Q: What is the target here, and which two sequences does the work start from?
A: The target is YojE, a protein from Bacillales; the stretch used may be one domain of it. The binder is a nanobody, a single antibody domain that reaches its target mainly through three loops, CDR1, CDR2 and CDR3. Residues are numbered sequentially along each chain, not by an antibody scheme.
Target, YojE: MEKENVNYQQLLEEYRSIWNNRLLTAKDQTSEETLIQAIKRELLDENSHPRIRKDKYEKFYSAVKRVTASQISNESKVKFIEMHIEMMEEIS
Starting nanobody: DVQLQASGGGSVQAGGSLRLSCVASQNVSRFISVGWYRQVPGSQRERVALILPSRIRYAGSVEGRFTISRDNAKNSIYLQMNNLKPEDSAVYYCRASNVNVYWGQGTQVTVSS

Structure prediction before any mutation:
């Protein structure tokens, strides 16, 4: 219903640039799924050793700061923030 | 290693209903997406219904007629298909995604007019 106007390929490319992250898209994974997975991994700090992982609220704060400081469109910034909020609700 | 087993396919008259089931070998709550795709011979698999963290997505051709659901306690994903039409005839595959995408074997749905 709402979804056909969101360009997830563009959002994924913007995410890769902002996070300076060489995300690999799994075979058959959509850009939306790849982006969702990347956001989840970042908020859970899954690339860090379990003993030194930052908590999800600290990661969320850092993500919002990074998005708002970036040079992408305001529309993209709003969408990224929405997706991070949705993921926080999912992992709580 | 993730295994998905789909069942519930069959033959039905137009206007009828079927319920597809898919049982996962791992906890379905660990996937970022779970859903159903379908394929008619000679075409690519197409999305039918997908549960994502933020929403549920349906193909326009099935919206209002099909309902996807998940039962975490049974590690199961369901597709309730109502008011079936001949154009819904296809092999239906359940699909789950985390860092990788996993597919079930498929179950045939045949809708006769």
């Amino acid at each position: 219903m709402e979804k056909e106007n969101v360009n997830y390929q563009q959002l994924l490319e913007e995410y890769r640039s902002i996070w300076n992250n060489r995300l690999l898209t799994a075979k058959d994974q959509t850009s939306e799924e790849t982006l969702i997975q990347a956001i989840k991994r970042e908020l859970l700090d899954e690339n860090s050793h379990p003993r030194i992982r930052k908590d999800k609220y600290e990661k969320f704060y850092s993500a919002v700061k990074r998005v708002t400081a970036s040079q992408i469109s305001n529309e993209s910034k709003v969408k990224f923030i929405e997706m991070h909020i949705e993921m926080m609700e999912e992992i709580s | 290693d993730v295994q998905l087993q789909a069942s519930g396919g069959g033959s039905v008259q137009a206007g009828g209903s079927l319920r597809l089931s898919c049982v996962a070998s791992q906890n379905v709550s660990r996937f970022i997406s779970v859903g159903w795709y379908r394929q008619v011979p000679g075409s690519q698999r197409e999305r039918v219904a997908l549960i994502l963290p933020s929403r549920i997505r349906y193909a326009g051709s099935v919206e209002g007629r099909f309902t996807i659901s998940r039962d975490n306690a049974k590690n199961s994903i369901y597709l309730q298909m109502n008011n079936l039409k001949p154009e819904d005839s296809a092999v239906y595959y359940c699909r789950a995604s985390n860092v990788n995408v996993y597919w079930g074997q498929g179950t045939q749905v045949t809708v006769s007019s």

Q: Where does the nanobody sit?
A: On a largely helical face of YojE, rich in acid: E32, E33, E86, E89 and E90, with the greasy I36 and M87 among them and Q37, K40 and R41 alongside. A loop, A26 to T30, borders it. In the starting design, CDR1 places I32 against E33, I36 and Q37, and S33 hydrogen-bonds to E33. In CDR2, P53 touches I36 and E90, while R55 and R57 form salt bridges with E86 and E32. In CDR3, R95 pairs with E33, and S97, N98 and V101 meet the loop.

Q: How far can the outcomes be trusted?
A: They are plausible, but structures and binding effects alike are computed, and none has been measured.

Q: Take the double mutant I32V, L50R first. I32 is in CDR1 and L50 at the start of CDR2. What happens?
A: The pair is predicted to impair binding severely, so the starting design remains the best design so far. I32 lies against target E33, I36 and Q37, while L50 has only slight contact with E33. The model no longer settles on one placement for the mutant, so no new contacts can be read. Valine is smaller than isoleucine and arginine adds a charge, but the pair can't be separated.

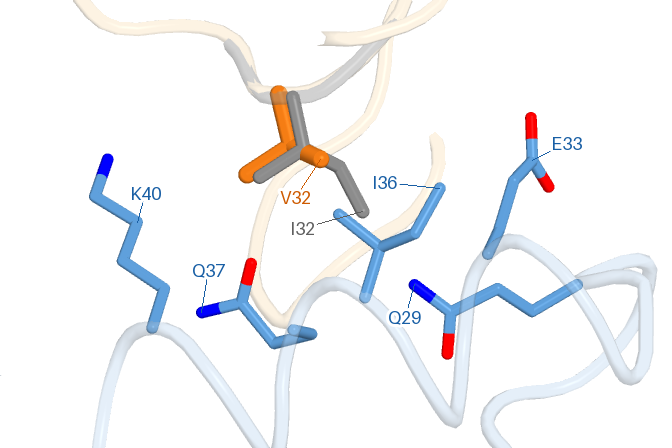
I32V laid onto the earlier design's pose, near target residues E33, I36 and Q37, with the old side chain gray, the new one orange and the target's residues blue. Throughout, dashed lines are the polar contacts of just the one model drawn; a bond that most other predictions lack is treated as absent in the text.

Q: Next, R57S in CDR2 together with V101F in CDR3?
A: This mutant is a far poorer predicted binder, and the starting design stays in front. R57 has a salt bridge with target E32, which serine, being uncharged, cannot keep. V101 rests against D28 and Q29, where phenylalanine is much bulkier. Either change could matter; with the binding position left unresolved, the prediction doesn't say which.

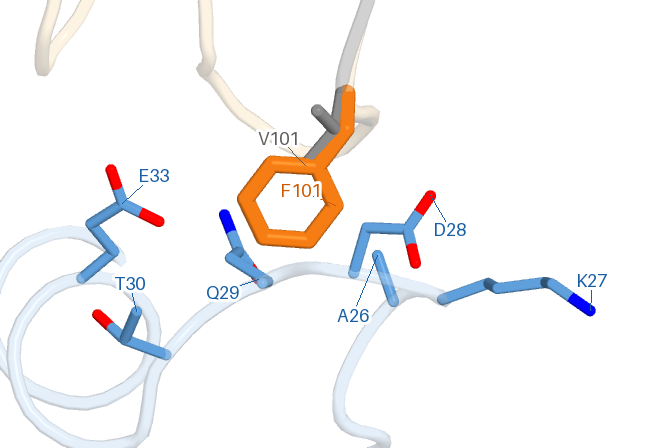
V101F laid onto the earlier design's pose, near target loop residues D28 and Q29.

Q: And S54R in CDR2 with N98E in CDR3?
A: Binding is predicted to improve, and both mutations are carried forward. S54 only touches target E86; R54 lies against E86 and E89 and forms a salt bridge with E89, as a positive charge plausibly would on this acidic surface. At 98, the hydrogen bond to Q29 comes from the binder's backbone and is unchanged. V99 loses its contact with Q37. The visible gain is at R54, but the mutations aren't tested apart, so N98E may contribute too.

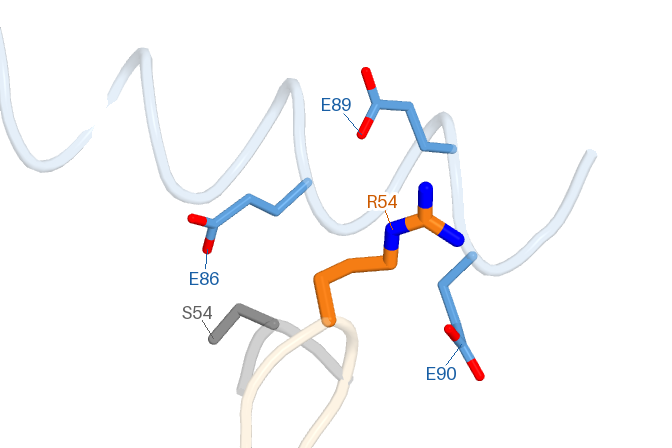
S54R beside target residues E86, E89 and E90.

Q: With those two in place, what does R57P do in CDR2?
A: It is predicted to be harmless, neither better nor worse, so R57 stays. That is surprising on contacts alone. R57 now has salt bridges with target E4 and E32 and a hydrogen bond to Y8, and P57 holds nothing steadily. R55 also loses its salt bridge with E86 and its hydrogen bond to Y8, though it escapes the like charge of K79. The contacts don't explain why so much can go at so little predicted cost.

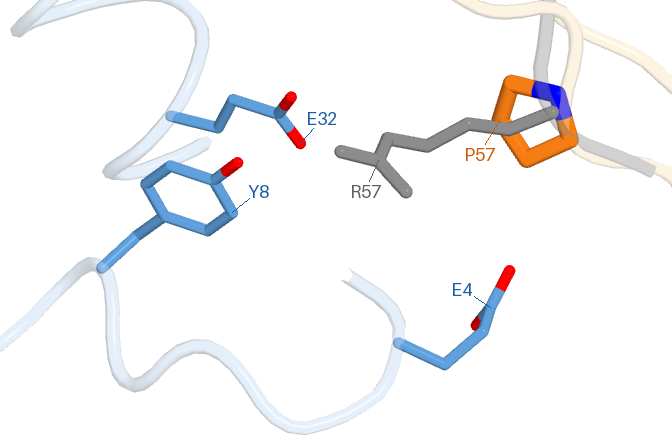
R57P beside target residues E4, Y8 and E32.

Q: How about P53W in CDR2 with R95Y in CDR3?
A: Predicted binding falls sharply, and the best design so far is unchanged. P53 sits against target I36 and E90. R95 forms a salt bridge with E33, and its side chain hydrogen-bonds to the backbone of D28. Tyrosine lacks the charge to pair with E33, and tryptophan is far larger than proline; either could be at fault. The complex is not resolved well enough to show new contacts.

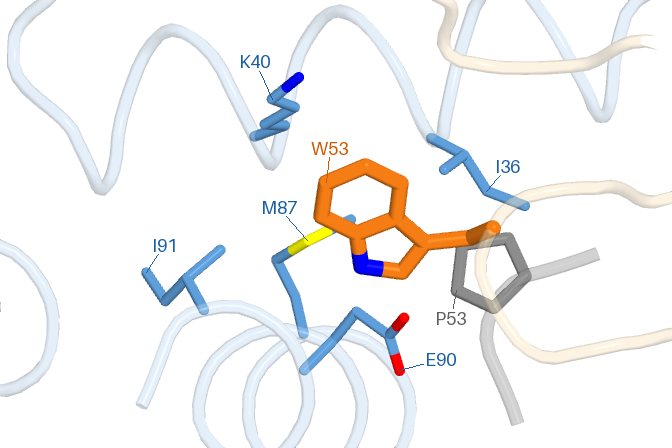
P53W beside target residues I36, M87 and E90.

Q: S33I, in CDR1?
A: This single mutation is predicted to be very harmful and is dropped. S33 is small, touches target E33 and hydrogen-bonds to it. Isoleucine is bulkier and has no polar group in its side chain to replace that bond, a likely reason for the loss. The model finds no dependable arrangement for the mutant.

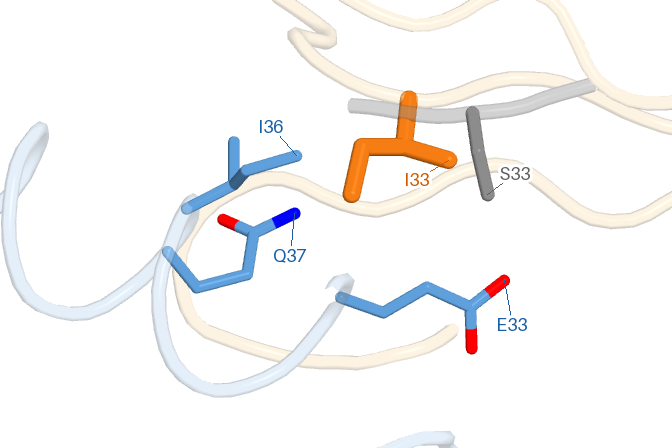
S33I beside target residues E33, I36 and Q37.

Q: Then S33R, which puts a positive charge near that same glutamate?
A: It too is predicted to impair binding badly, so S33 remains. Opposite charge to E33 might seem an advantage, yet again no reliable pose emerges. Arginine and isoleucine differ in polarity but are both much larger than serine, so size is the likelier shared problem.

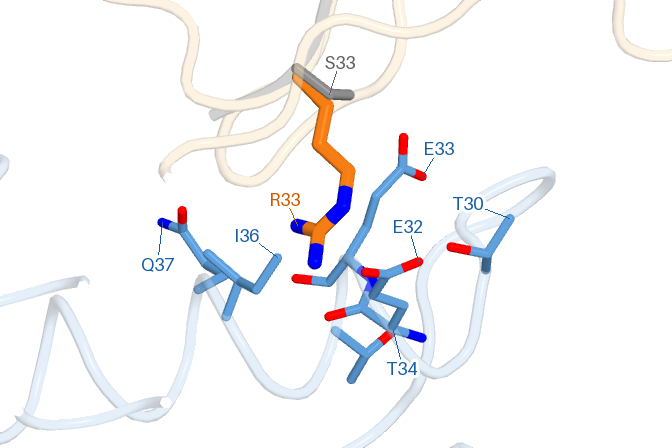
S33R laid onto the earlier design's pose, near target residues E32, E33 and Q37.

Q: What of L52N, in CDR2?
A: It is a poorer predicted binder, and L52 is kept. L52 has only light contact with target E32, E33 and I36. N52 gains a hydrogen bond to E32 and still touches I36, but nearby arginines lose ground: R54 gives up its salt bridge with E89, and R55 its bridge with E86. New hydrogen bonds from R54 to Y8 and from the backbone of R30 to K40 don't make up for it. Losing those charge pairs probably outweighs what asparagine adds.

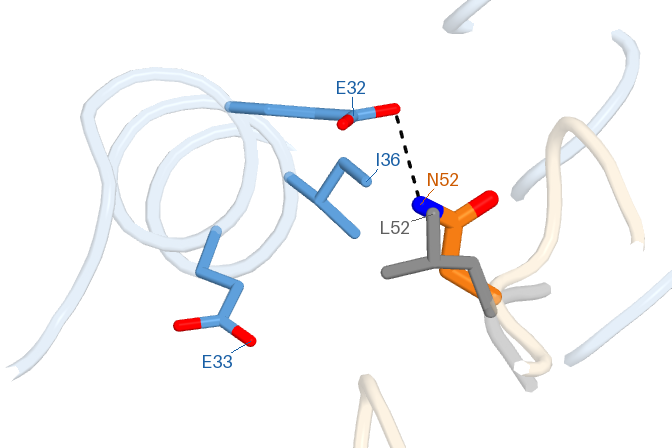
L52N beside target residues E32, E33 and I36.

Q: I32R, on its own in CDR1?
A: Binding is predicted to suffer greatly, and the best design so far stands. I32 rests against target E33, I36 and Q37. Arginine could in principle attract E33, but it is long and charged, probably a poor stand-in for a greasy side chain beside I36. The mutant's position on the target can't be pinned down.

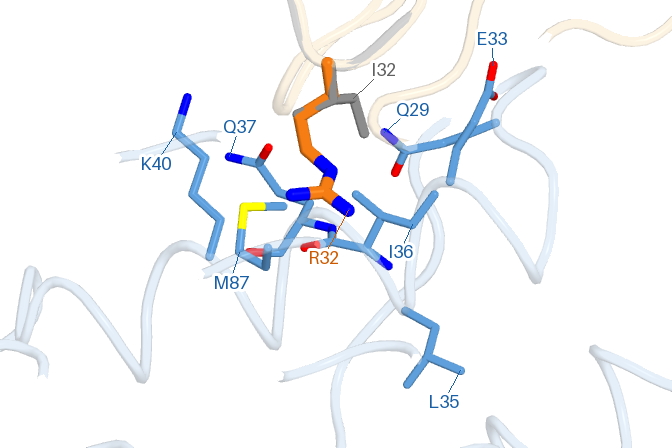
I32R laid onto the earlier design's pose, near target residues E33, I36 and Q37.

Q: V99L, in CDR3?
A: This mutant is predicted to bind about as well as its parent, so V99 stays. V99 only grazes target A26, Q29 and Q37, whereas L99 rests more fully against Q37 and R41. The added contact is with polar or charged neighbors, which may be why more grease brings no predicted gain.

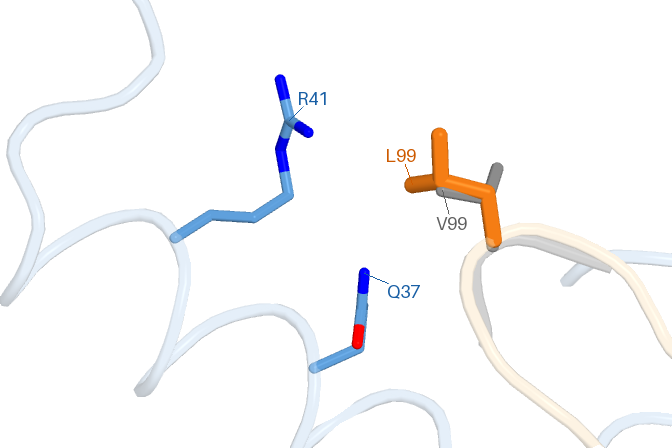
V99L beside target residues Q37 and R41.

Q: R55F, in CDR2?
A: It is predicted to be harmful, and R55 is retained. R55 forms salt bridges with target E4, E32 and E86 and a hydrogen bond to Y8, despite the like charge of K79 nearby. F55 merely lies against E86, and R57 loses its own hydrogen bond to Y8. An uncharged ring likely can't replace a positive charge among these glutamates.

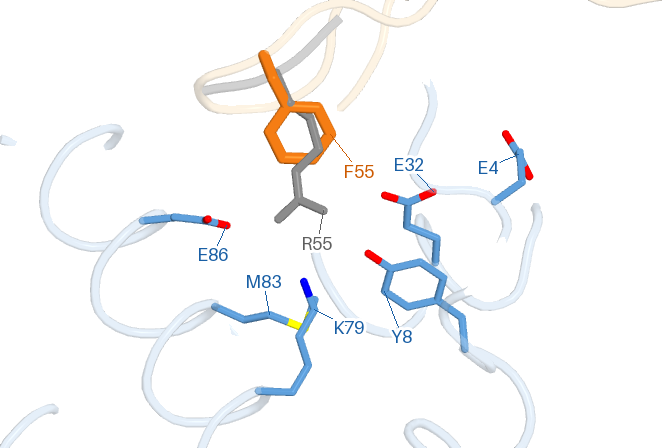
R55F beside target residues E4, E32 and E86.

Q: P53F in CDR2, together with R95Q in CDR3?
A: The combination is a much poorer predicted binder and goes no further. P53 touches target I36 and E90; R95 pairs with E33 and hydrogen-bonds to the backbone of D28. Glutamine is polar but uncharged, so the pairing with E33 would go. Phenylalanine's bulk may also hurt, but position 95 changes here as it did alongside P53W, so the blame can't be assigned. No trustworthy pose is available.

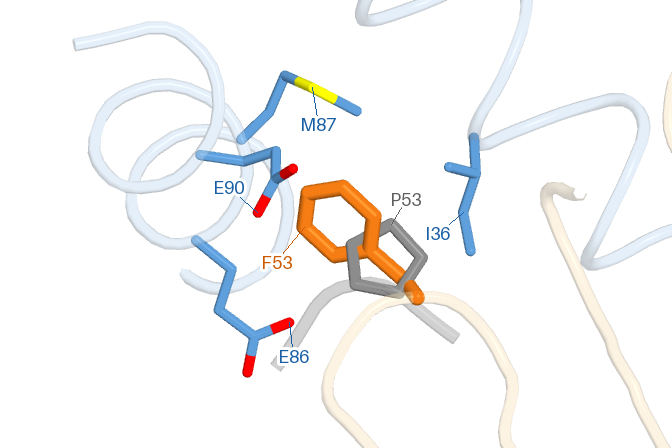
P53F beside target residues I36, M87 and E90.

Q: V99D, back in CDR3?
A: It is predicted to improve binding and joins the best design so far. Where V99 makes only glancing contact, D99 hydrogen-bonds to target Q37 and forms a salt bridge with R41. A negative charge plausibly suits this basic neighbor better than either valine or leucine.

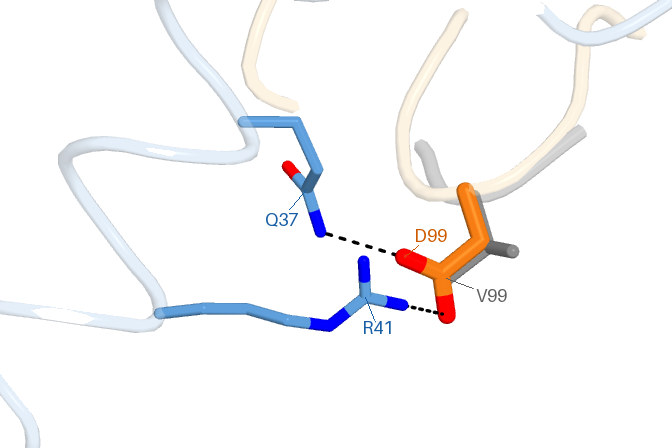
V99D beside target residues Q37 and R41.

Q: L52V, in CDR2?
A: It makes no real difference to predicted binding, so L52 stays. L52 has slight contact with target E32 and I36; V52 sits more firmly against I36, and R55 gains a salt bridge with E82. Valine is still greasy, which may be why this swap is tolerated when asparagine is not.

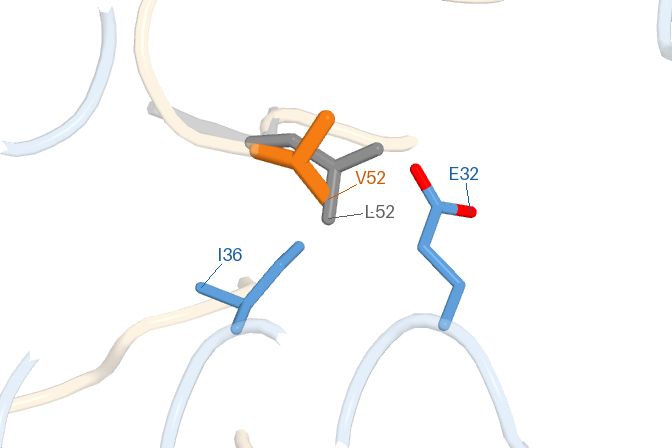
L52V beside target residues E32 and I36.

Q: P53L, in CDR2 with R95 left alone?
A: It is a better predicted binder and is carried forward. P53 touches target I36, M87 and E90; L53 keeps all of these and adds E86. L52 now rests against E32 and I36, and R54 shifts its salt bridge from E89 to E90. Leucine's flexible, greasy side chain probably suits I36 and M87.

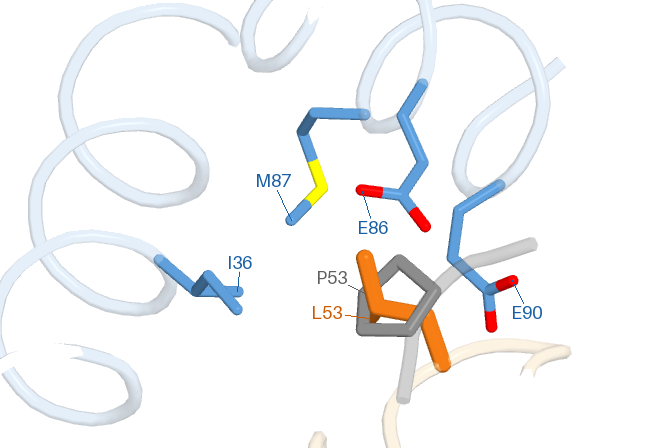
P53L beside target residues I36, E86, M87 and E90.

Q: And R55Y, in CDR2?
A: Predicted binding gets worse, and R55 holds its place. R55 has salt bridges with target E32 and E86. Y55 hydrogen-bonds to E86 and lies against it, but loses E32. Like phenylalanine, tyrosine lacks the positive charge, which appears to matter more here than a ring or a hydroxyl.

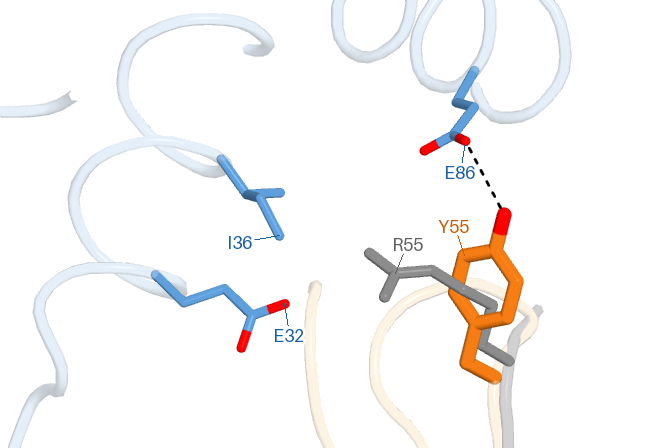
R55Y beside target residues E32, I36 and E86.

Q: I32H in CDR1, with V101R in CDR3?
A: The pair is predicted to be severely harmful and is rejected. I32 sits against target E33, I36 and Q37, and V101 against D28 and Q29. Histidine is more polar than isoleucine, and arginine is larger than valine and charged. Both contacts are disturbed at once, and the model offers no firm pose to show which matters more.

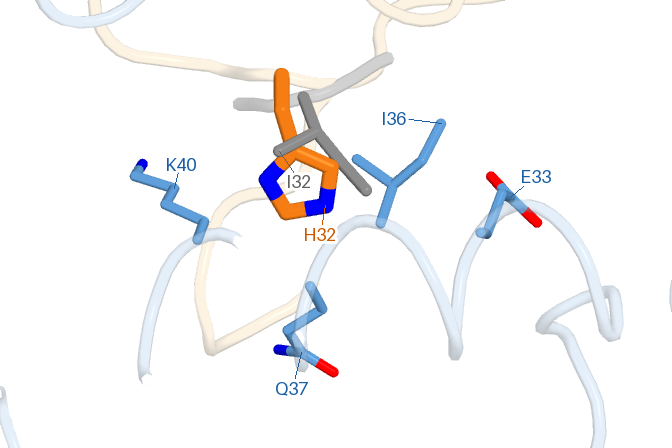
I32H beside target residues E33, I36 and Q37.

Q: Which design stands at the end?
A: The one carrying P53L, S54R, N98E and V99D, which is predicted to bind far better than the starting nanobody. Its modelled interface is confident.
Final nanobody: DVQLQASGGGSVQAGGSLRLSCVASQNVSRFISVGWYRQVPGSQRERVALILLRRIRYAGSVEGRFTISRDNAKNSIYLQMNNLKPEDSAVYYCRASEDNVYWGQGTQVTVSS

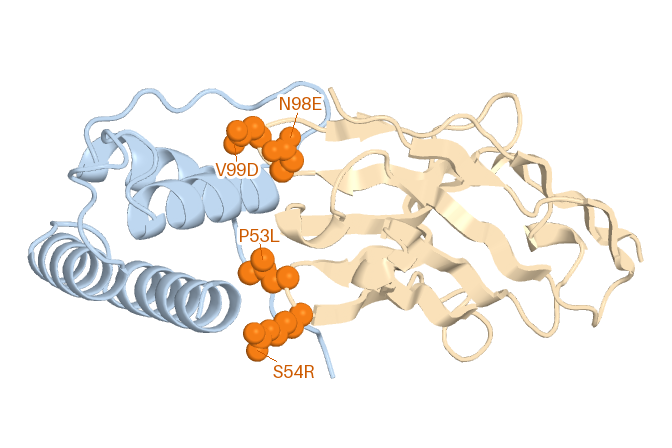
The whole final complex, with the target pale blue, the binder pale orange and the side chains that differ from the start as orange spheres.

Q: So what does this target want from a binder?
A: The predictions favor positive charge against its acidic helices. R55 is the clearest case, since both aromatic replacements weaken predicted binding. R54 reaches E89 and E90, though its benefit is untangled from N98E by no test. R95 pairs with E33 and is worth keeping, but it is only ever changed along with P53. R57 also meets E32, yet proline there costs nothing in the predictions, so it looks less essential.

Around I36 and M87 they favor greasy side chains of moderate size: isoleucine at 32, leucine at 53, and leucine or valine at 52. Arginine at 32 and asparagine at 52 are best avoided; tryptophan and phenylalanine at 53 are doubtful, having been tried only with R95 changed. Position 33 favors small, polar serine beside E33, and neither bulky replacement is tolerated.

Near R41 the preference reverses: an acid at 99 is favored, while extra grease adds nothing. Beside the loop at D28 and Q29, valine at 101 is the safe choice, though its replacements were never tested alone.